Fitting a nanobody to an acidic site on a dipteran Gadd45-domain protein

The site posed a mixed chemical problem: glutamates and aspartates lined a helix and a neighboring loop, beside a patch of aliphatic and aromatic side chains. A binder had to cover the nonpolar surface without burying charges that had no partner. The target was a ribosomal protein eL8/eL30/eS12/Gadd45 domain-containing protein from Diptera. All structures and outcomes described here were computed, and none was tested experimentally.

Target sequence: MVVEESANMHHYHHNDSLELAECAMPIGRTVKTALLRAQSESRVIVGLSAAINTLSKSPEGSLFCLMAVPKAGDSATHMHEVLLEAFCYENDIYVIKVDDATKLSRILGQESIESCCLVQKTWSGEQSEEQLNKAENQLVDYCEAHWDAPQHPIVQLPAV

Starting nanobody (VHH) sequence: ELQLVESGGGLVQAGGSLTVSCAASGRSIIFIALGWSRQAPGKERELVAVITTGGSTDYADTVKGRFTISRDNAKNTLYLQMNSLKPEDTAMYYCAAWYPRLPDLYYWGQGTQVTVSG

Residues were numbered sequentially along each chain, without an antibody numbering scheme. In the starting model, the binder's CDR1 loop met the target helix, while its CDR3 loop reached across the nonpolar patch to the acidic loop. Each mutant was made from and compared with the baseline, the best binder up to that point.

Mutant 1. Phenylalanine 31 was changed to tyrosine, proline 100 to lysine and tyrosine 106 to alanine. Phe31 in CDR1 had rested against target Asp141, Glu144 and Ala145; in CDR3, Pro100 had no steady contact and Tyr106 touched target Glu126. The calculation strongly disfavored the combination. It yielded no reliable binding geometry, and the loss could not be assigned to any one mutation.

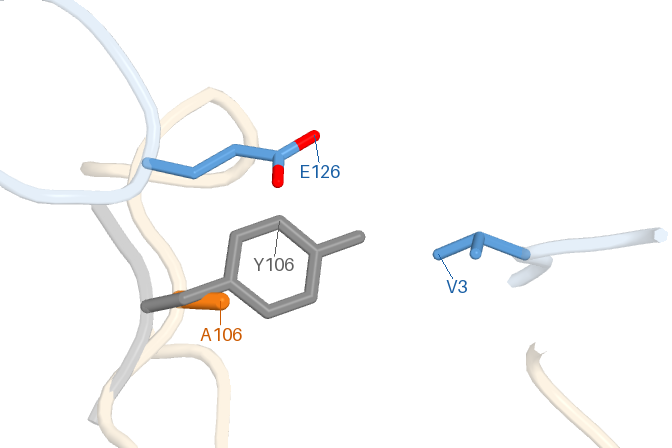
Tyrosine 106 to alanine, overlaid on the baseline pose near target Val3 and Glu126, with the old side chain gray, the new one orange and target residues blue. Only one of the repeated predictions is pictured each time, with dashes for its possible hydrogen bonds; the text counts only contacts that most of the models share.

Mutant 2. Phenylalanine 31, which lay against Asp141, Glu144 and Ala145 of the target helix, was changed to arginine. Predicted binding was weaker. The binder shifted, and Arg31 kept only the contact with target Ala145. No salt bridge appeared despite the nearby carboxylates, suggesting that a flat ring suited this surface better than a flexible cation.

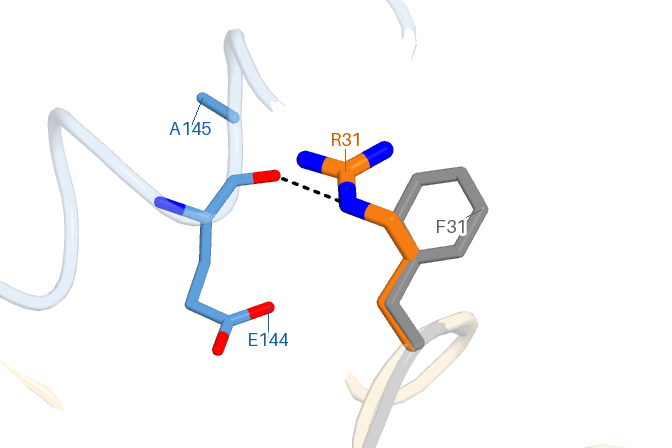
Phenylalanine 31 to arginine near target Glu144 and Ala145, with the earlier binder overlaid on the new pose.

Mutant 3. Phenylalanine 31 was changed to tyrosine alone, at the same contact with target Asp141, Glu144 and Ala145. Predicted affinity increased, and this became the baseline. Tyr31 kept those contacts, while binder Tyr106 gained contacts with target Gln127 and Ser128. The ring probably preserved the fit while its hydroxyl suited the polar surroundings, although no hydrogen bond from it was identified. The loss in mutant 1 therefore appeared to require one or both of the other mutations.

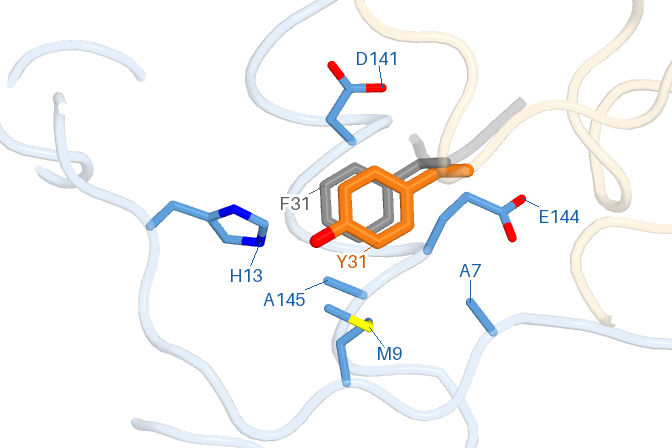
Phenylalanine 31 to tyrosine among target Met9, His13, Asp141, Glu144 and Ala145.

Mutant 4. Leucine 102 in CDR3, which touched target Leu63 and Tyr94, was changed to tyrosine. The predicted loss was large. Tyr102 kept those partners, reached target Lys121 and Leu132, and hydrogen-bonded to the Leu63 backbone. The binder shifted, gaining polar contacts to the helix through Arg27 and Tyr99, but its Arg101 lost a backbone hydrogen bond to target Glu144 and its Leu105 left target Gln127 and Gln131. The bulkier ring may have displaced its CDR3 neighbors.

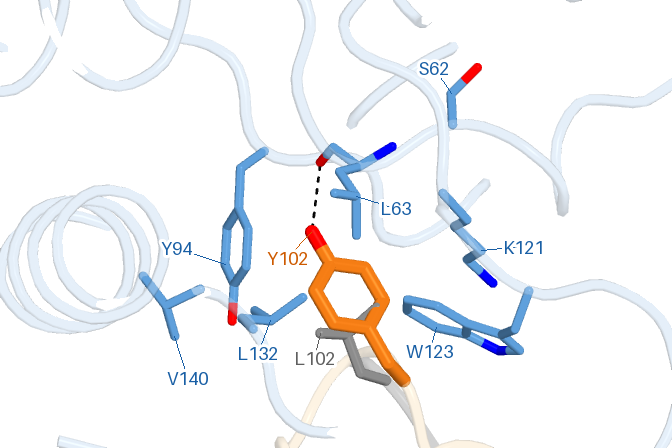
Leucine 102 to tyrosine among target Leu63, Tyr94, Lys121, Trp123 and Leu132.

Mutant 5. Arginine 27 in CDR1, which lay against target Asn137 and hydrogen-bonded to it, was changed to glutamate. This was predicted to destabilize the complex severely. The binder could not be placed with confidence. A plausible cause was the charge reversal, which would bring a carboxylate near target Glu130 and Asp141.

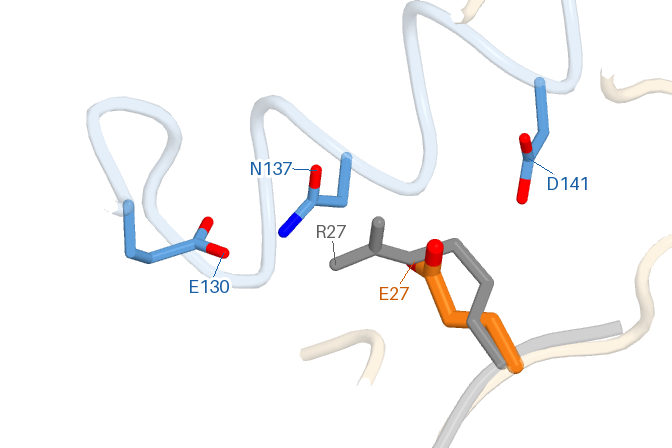
Arginine 27 to glutamate, overlaid on the baseline pose near target Glu130, Asn137 and Asp141.

Mutant 6. In CDR3, aspartate 104 was changed to isoleucine, tyrosine 106 to serine and tyrosine 107 to histidine. Asp104 had formed a salt bridge with target Lys121 and a hydrogen bond to Trp123. Both it and Tyr106 bonded backbone to backbone with target Gln127; Tyr106 also lay along target Glu126 to Ser128, and Tyr107 touched target Glu130. Predicted affinity decreased sharply, and no dependable pose emerged. Removing the salt bridge was a likely contributor, though it was not isolated.

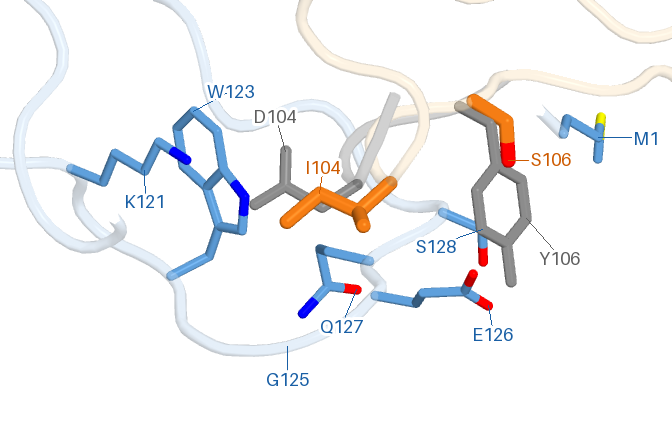
Tyrosine 106 to serine and aspartate 104 to isoleucine, overlaid on the baseline pose near target Lys121, Trp123 and Glu126 to Ser128.

Mutant 7. Glycine 55 in CDR2, which had no lasting contact with the target, was changed to aspartate. Predicted binding was essentially unchanged, and the baseline was kept. Asp55 found no partner either, so its charge probably stayed in solvent.

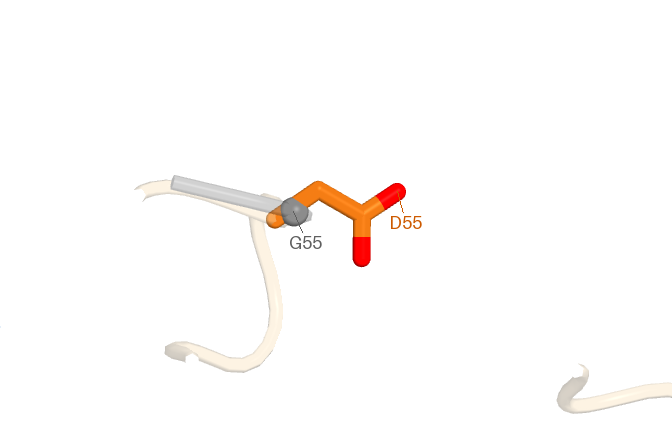
Glycine 55 to aspartate, with no target residue near enough to draw.

Mutant 8. Isoleucine 30 was changed to tyrosine, tyrosine 31 to histidine and proline 100 to asparagine. Ile30 had grazed target Met9, Tyr31 covered target Asp141, Glu144 and Ala145, and Pro100 touched target Glu144 in this baseline. The mutant was heavily disfavored by the calculation, and its placement was uncertain. A smaller ring at 31, crowding at 30 or a looser CDR3 could each have contributed.

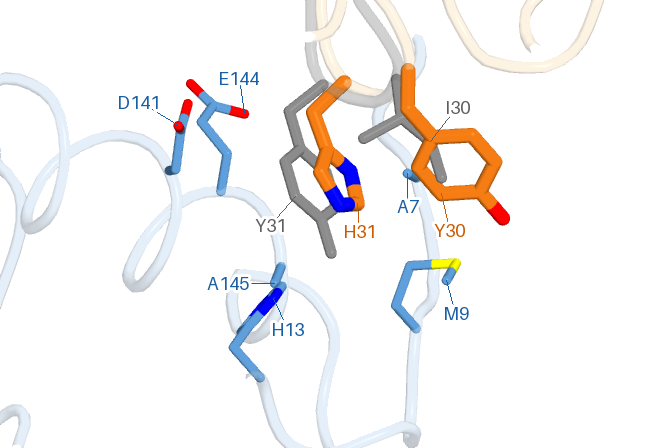
Tyrosine 31 to histidine and isoleucine 30 to tyrosine, overlaid on the baseline pose near target Met9, Asp141, Glu144 and Ala145.

Mutant 9. Tyrosine 99 in CDR3 was changed to arginine. It had rested on target Val140 and Asp141 and hydrogen-bonded to the latter. Predicted binding was much weaker. The binder adopted a different pose, in which Arg99 formed a salt bridge with target Asp141, hydrogen-bonded to Asn137 and touched Val140 and Glu144. The new charge pair apparently could not replace the ring's role in seating CDR3 against the helix.

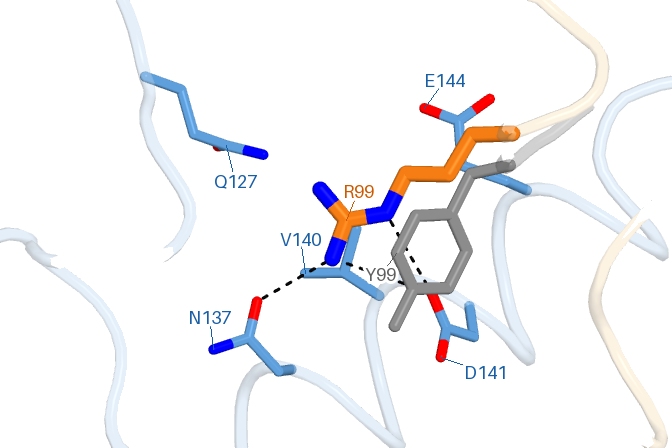
Tyrosine 99 to arginine near target Asn137, Val140, Asp141 and Glu144, with the earlier binder overlaid on the new pose.

Mutant 10. Leucine 102 was changed to methionine, aspartate 104 to tyrosine and tyrosine 107 to lysine. Leu102 had touched target Leu63 and Tyr94, Asp104 bonded to target Lys121, Trp123 and Gln127, and Tyr107 met target Glu130. A large predicted loss followed, with no trustworthy model of the new contacts. As in mutant 6, both the carboxylate at 104 and the tyrosine at 107 were gone, so their effects could not be separated.

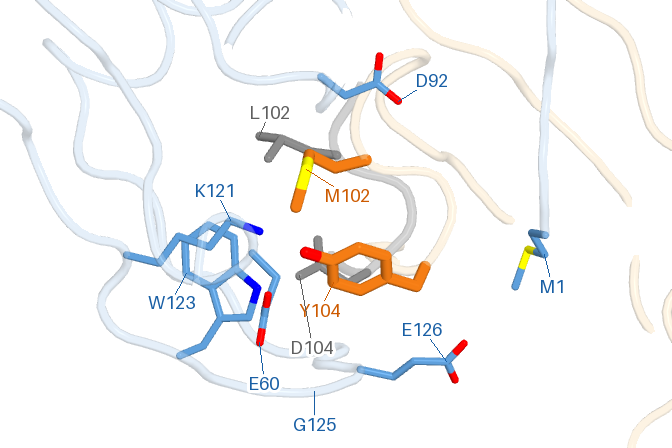
Leucine 102 to methionine and aspartate 104 to tyrosine, overlaid on the baseline pose near target Asp92, Lys121, Trp123 and Glu126.

Mutant 11. Threonine 52 was changed to aspartate, alanine 96 to valine and proline 100 to alanine. Thr52 in CDR2 had touched target Val3 and hydrogen-bonded to Glu5, Ala96 in CDR3 had no steady partner, and Pro100 rested on target Glu144. Predicted affinity decreased. In the shifted pose, Asp52 and Val96 made no lasting contact and Ala100 only brushed Glu144, although binder Asp104 gained contact with target Glu126. Repulsion from target Glu5 or loss of the proline's rigidity may have been responsible.

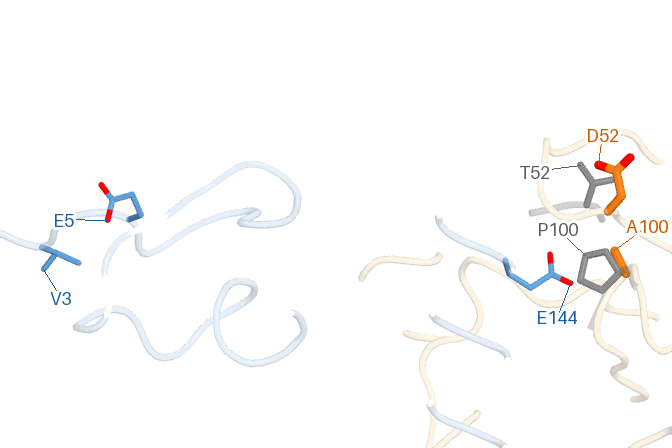
Proline 100 to alanine and threonine 52 to aspartate, with target Val3, Glu5 and Glu144.

Mutant 12. Proline 103 in CDR3, which made no consistent contact with the target, was changed to glycine. The mutation was predicted to destabilize the complex. Gly103 grazed target Glu126, and binder Tyr106 lost its contacts with target Gln127 and Ser128. Glycine allows a much freer backbone, which probably made the loop harder to hold in its binding shape.

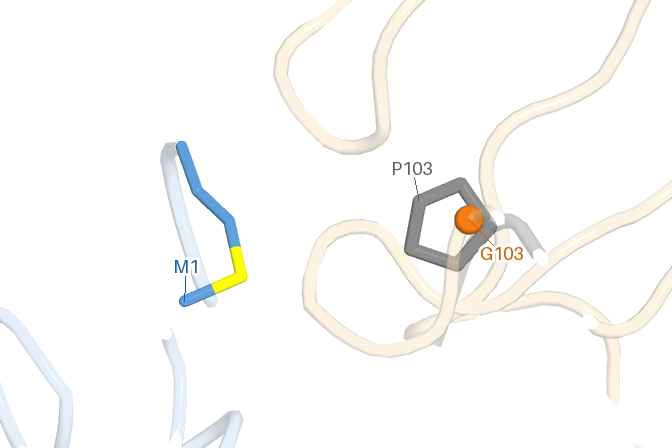
Proline 103 to glycine, with target Met1.

Mutant 13. Leucine 102 was changed to valine, aspartate 104 to glutamate and tyrosine 106 to valine. Their respective target partners had been Leu63 and Tyr94; Lys121, Trp123 and Gln127; and Glu126 to Ser128. The calculation disfavored this mutant. In a shifted pose, Val102 touched target Tyr94 and Trp123 but not Leu63, and Val106 scarcely reached target Gln127. Other contacts rearranged, with binder Tyr31 leaving target Asp141. Glu104 kept the bonds to target Lys121 and Trp123, perhaps explaining why the loss was smaller than in mutants 6 and 10.

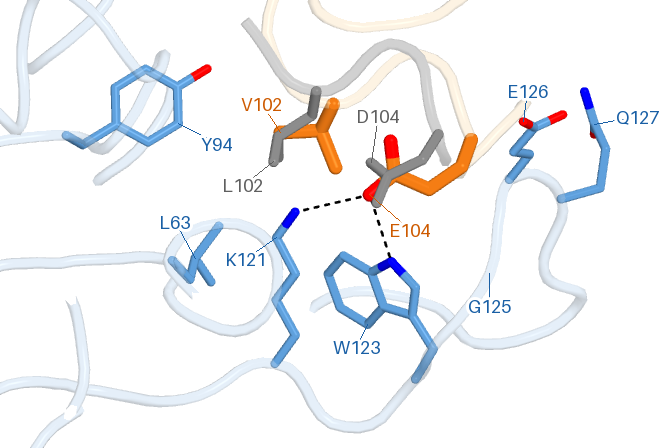
Aspartate 104 to glutamate and leucine 102 to valine among target Leu63, Tyr94, Lys121 and Trp123.

Mutant 14. Tyrosine 99 was changed to arginine, aspartate 104 to threonine and leucine 105 to aspartate. Tyr99 had met target Val140 and Asp141, Asp104 bonded to target Lys121, Trp123 and Gln127, and Leu105 nestled among target Trp123, Gln127, Gln131 and Leu132. Predicted binding was far weaker, and the pose was unresolved. Arg99 had already been costly alone; losing the salt bridge and putting a charge in the leucine's place may also have hurt.

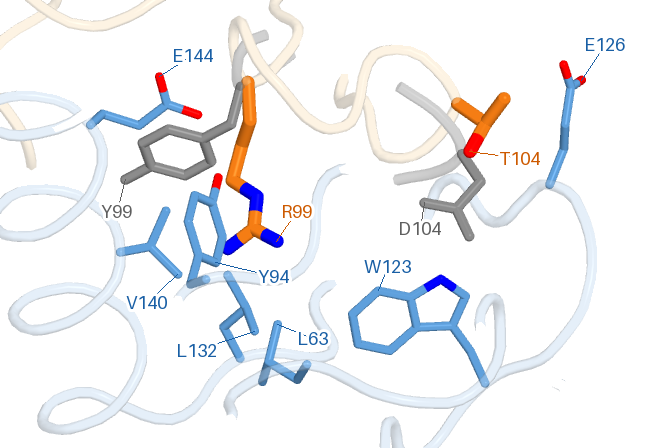
Tyrosine 99 to arginine and aspartate 104 to threonine, overlaid on the baseline pose near target Trp123, Leu132, Val140 and Glu144.

Mutant 15. Alanine 33 was changed to asparagine, threonine 53 to serine and tyrosine 106 to lysine. Ala33 in CDR1 had no steady contact, Thr53 in CDR2 brushed target Glu5 and Ser6, and Tyr106 lay along target Glu126 to Ser128, bonding backbone to backbone with Gln127. The calculation favored this mutant, and all three mutations entered the baseline. The pose shifted; Lys106 kept only the backbone bond, while Asn33 and Ser53 had no lasting partners. A positive charge near the acidic loop may have helped, but the contacts did not explain the gain or single out a mutation.

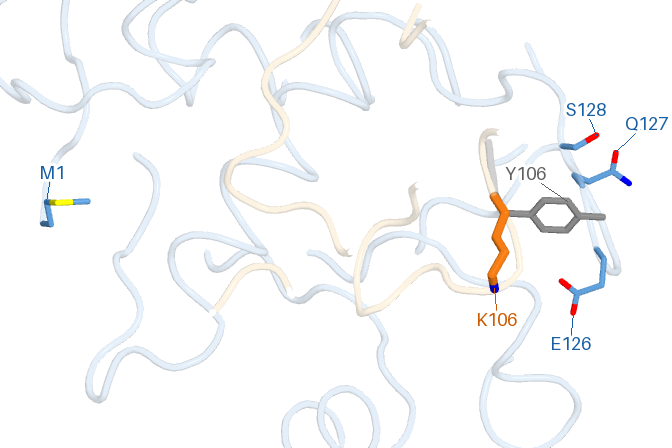
Tyrosine 106 to lysine beside target Glu126, Gln127 and Ser128.

Mutant 16. Proline 103, which now grazed target Glu126, was changed to alanine. Predicted affinity stayed about level, and the proline was retained. Ala103 made the same faint contact, while binder Leu102 traded target Tyr94 and Val140 for Leu132. Alanine restricts the backbone more than glycine does, which may explain the contrast with mutant 12, although the baselines differed.

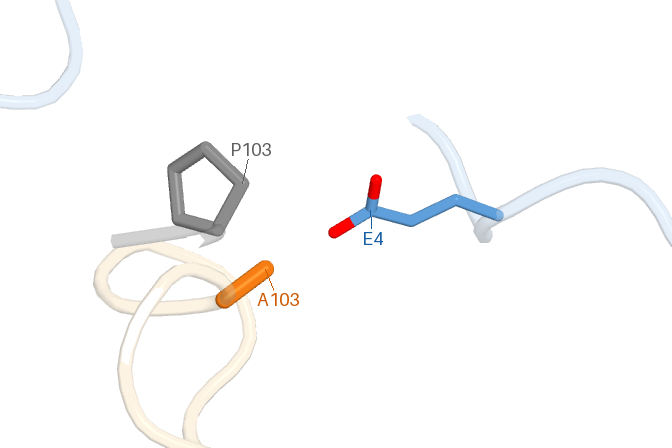
Proline 103 to alanine, with target Glu4.

Mutant 17. Glycine 26 in CDR1, which had no steady target partner, was changed to histidine. There was no clear predicted gain or loss, and the baseline stood. His26 also made no lasting contact, suggesting that this position lay outside the interface.

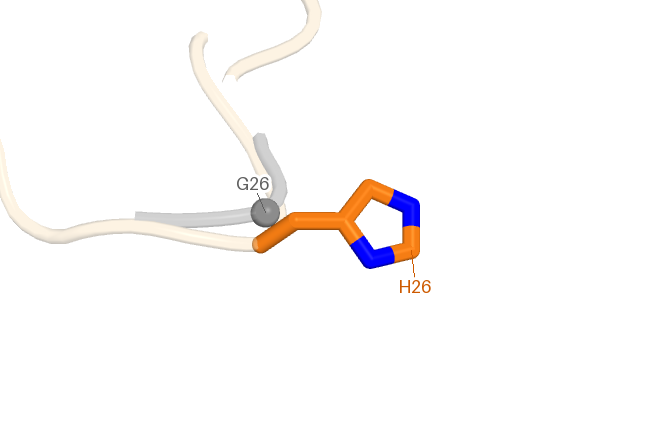
Glycine 26 to histidine, with no target residue within drawing range.

The best design overall was mutant 15, which carried phenylalanine 31 to tyrosine, alanine 33 to asparagine, threonine 53 to serine and tyrosine 106 to lysine. Its predicted binding was much stronger than that of the starting nanobody, and its interface was modelled with confidence.

Final sequence: ELQLVESGGGLVQAGGSLTVSCAASGRSIIYINLGWSRQAPGKERELVAVITSGGSTDYADTVKGRFTISRDNAKNTLYLQMNSLKPEDTAMYYCAAWYPRLPDLKYWGQGTQVTVSG

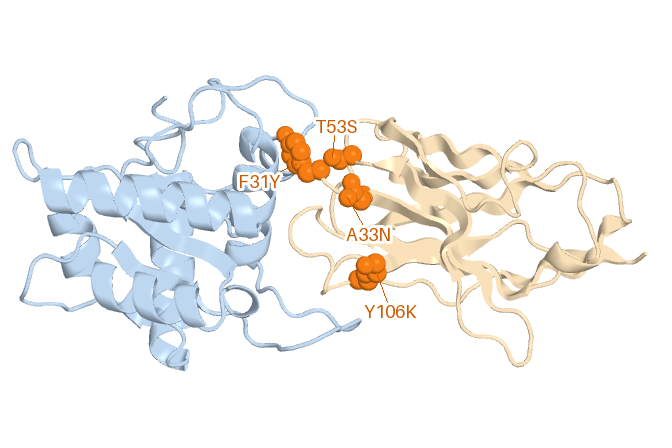
The whole final complex, with the target pale blue, the binder pale orange and the side chains that differ from the start as orange spheres.

Against the target helix, the predictions favored aromatic rings at binder positions 31 and 99, with tyrosine preferred over phenylalanine at 31. Positive charge suited particular places: in the final model, binder Arg27 paired with target Glu130 and hydrogen-bonded to Asn137, while binder Arg101, which was never varied, paired with target Glu144 and lay against Asp92, Tyr94 and Trp147.

Across the rest of the site, the favored design used leucines at 102 and 105 to cover target Leu63, Tyr94, Trp123 and Leu132, a carboxylate at 104 to engage target Lys121 and Trp123, and tyrosine at 107 to meet target Glu130. Position 106 bonded to target Gln127 through its backbone and could carry lysine. Proline at 100 and proline or alanine at 103 probably helped shape CDR3. The evidence for positions 100 and 104 to 107 came only from combined mutations and was less certain.

The predictions argued against glutamate at 27, a bulky ring at 102, glycine at 103 and combinations that removed the acid at 104. They also disfavored trading the rings at 31 and 99 for arginine: even on this acidic target, complementary charge appeared to be no substitute for a side chain that fitted.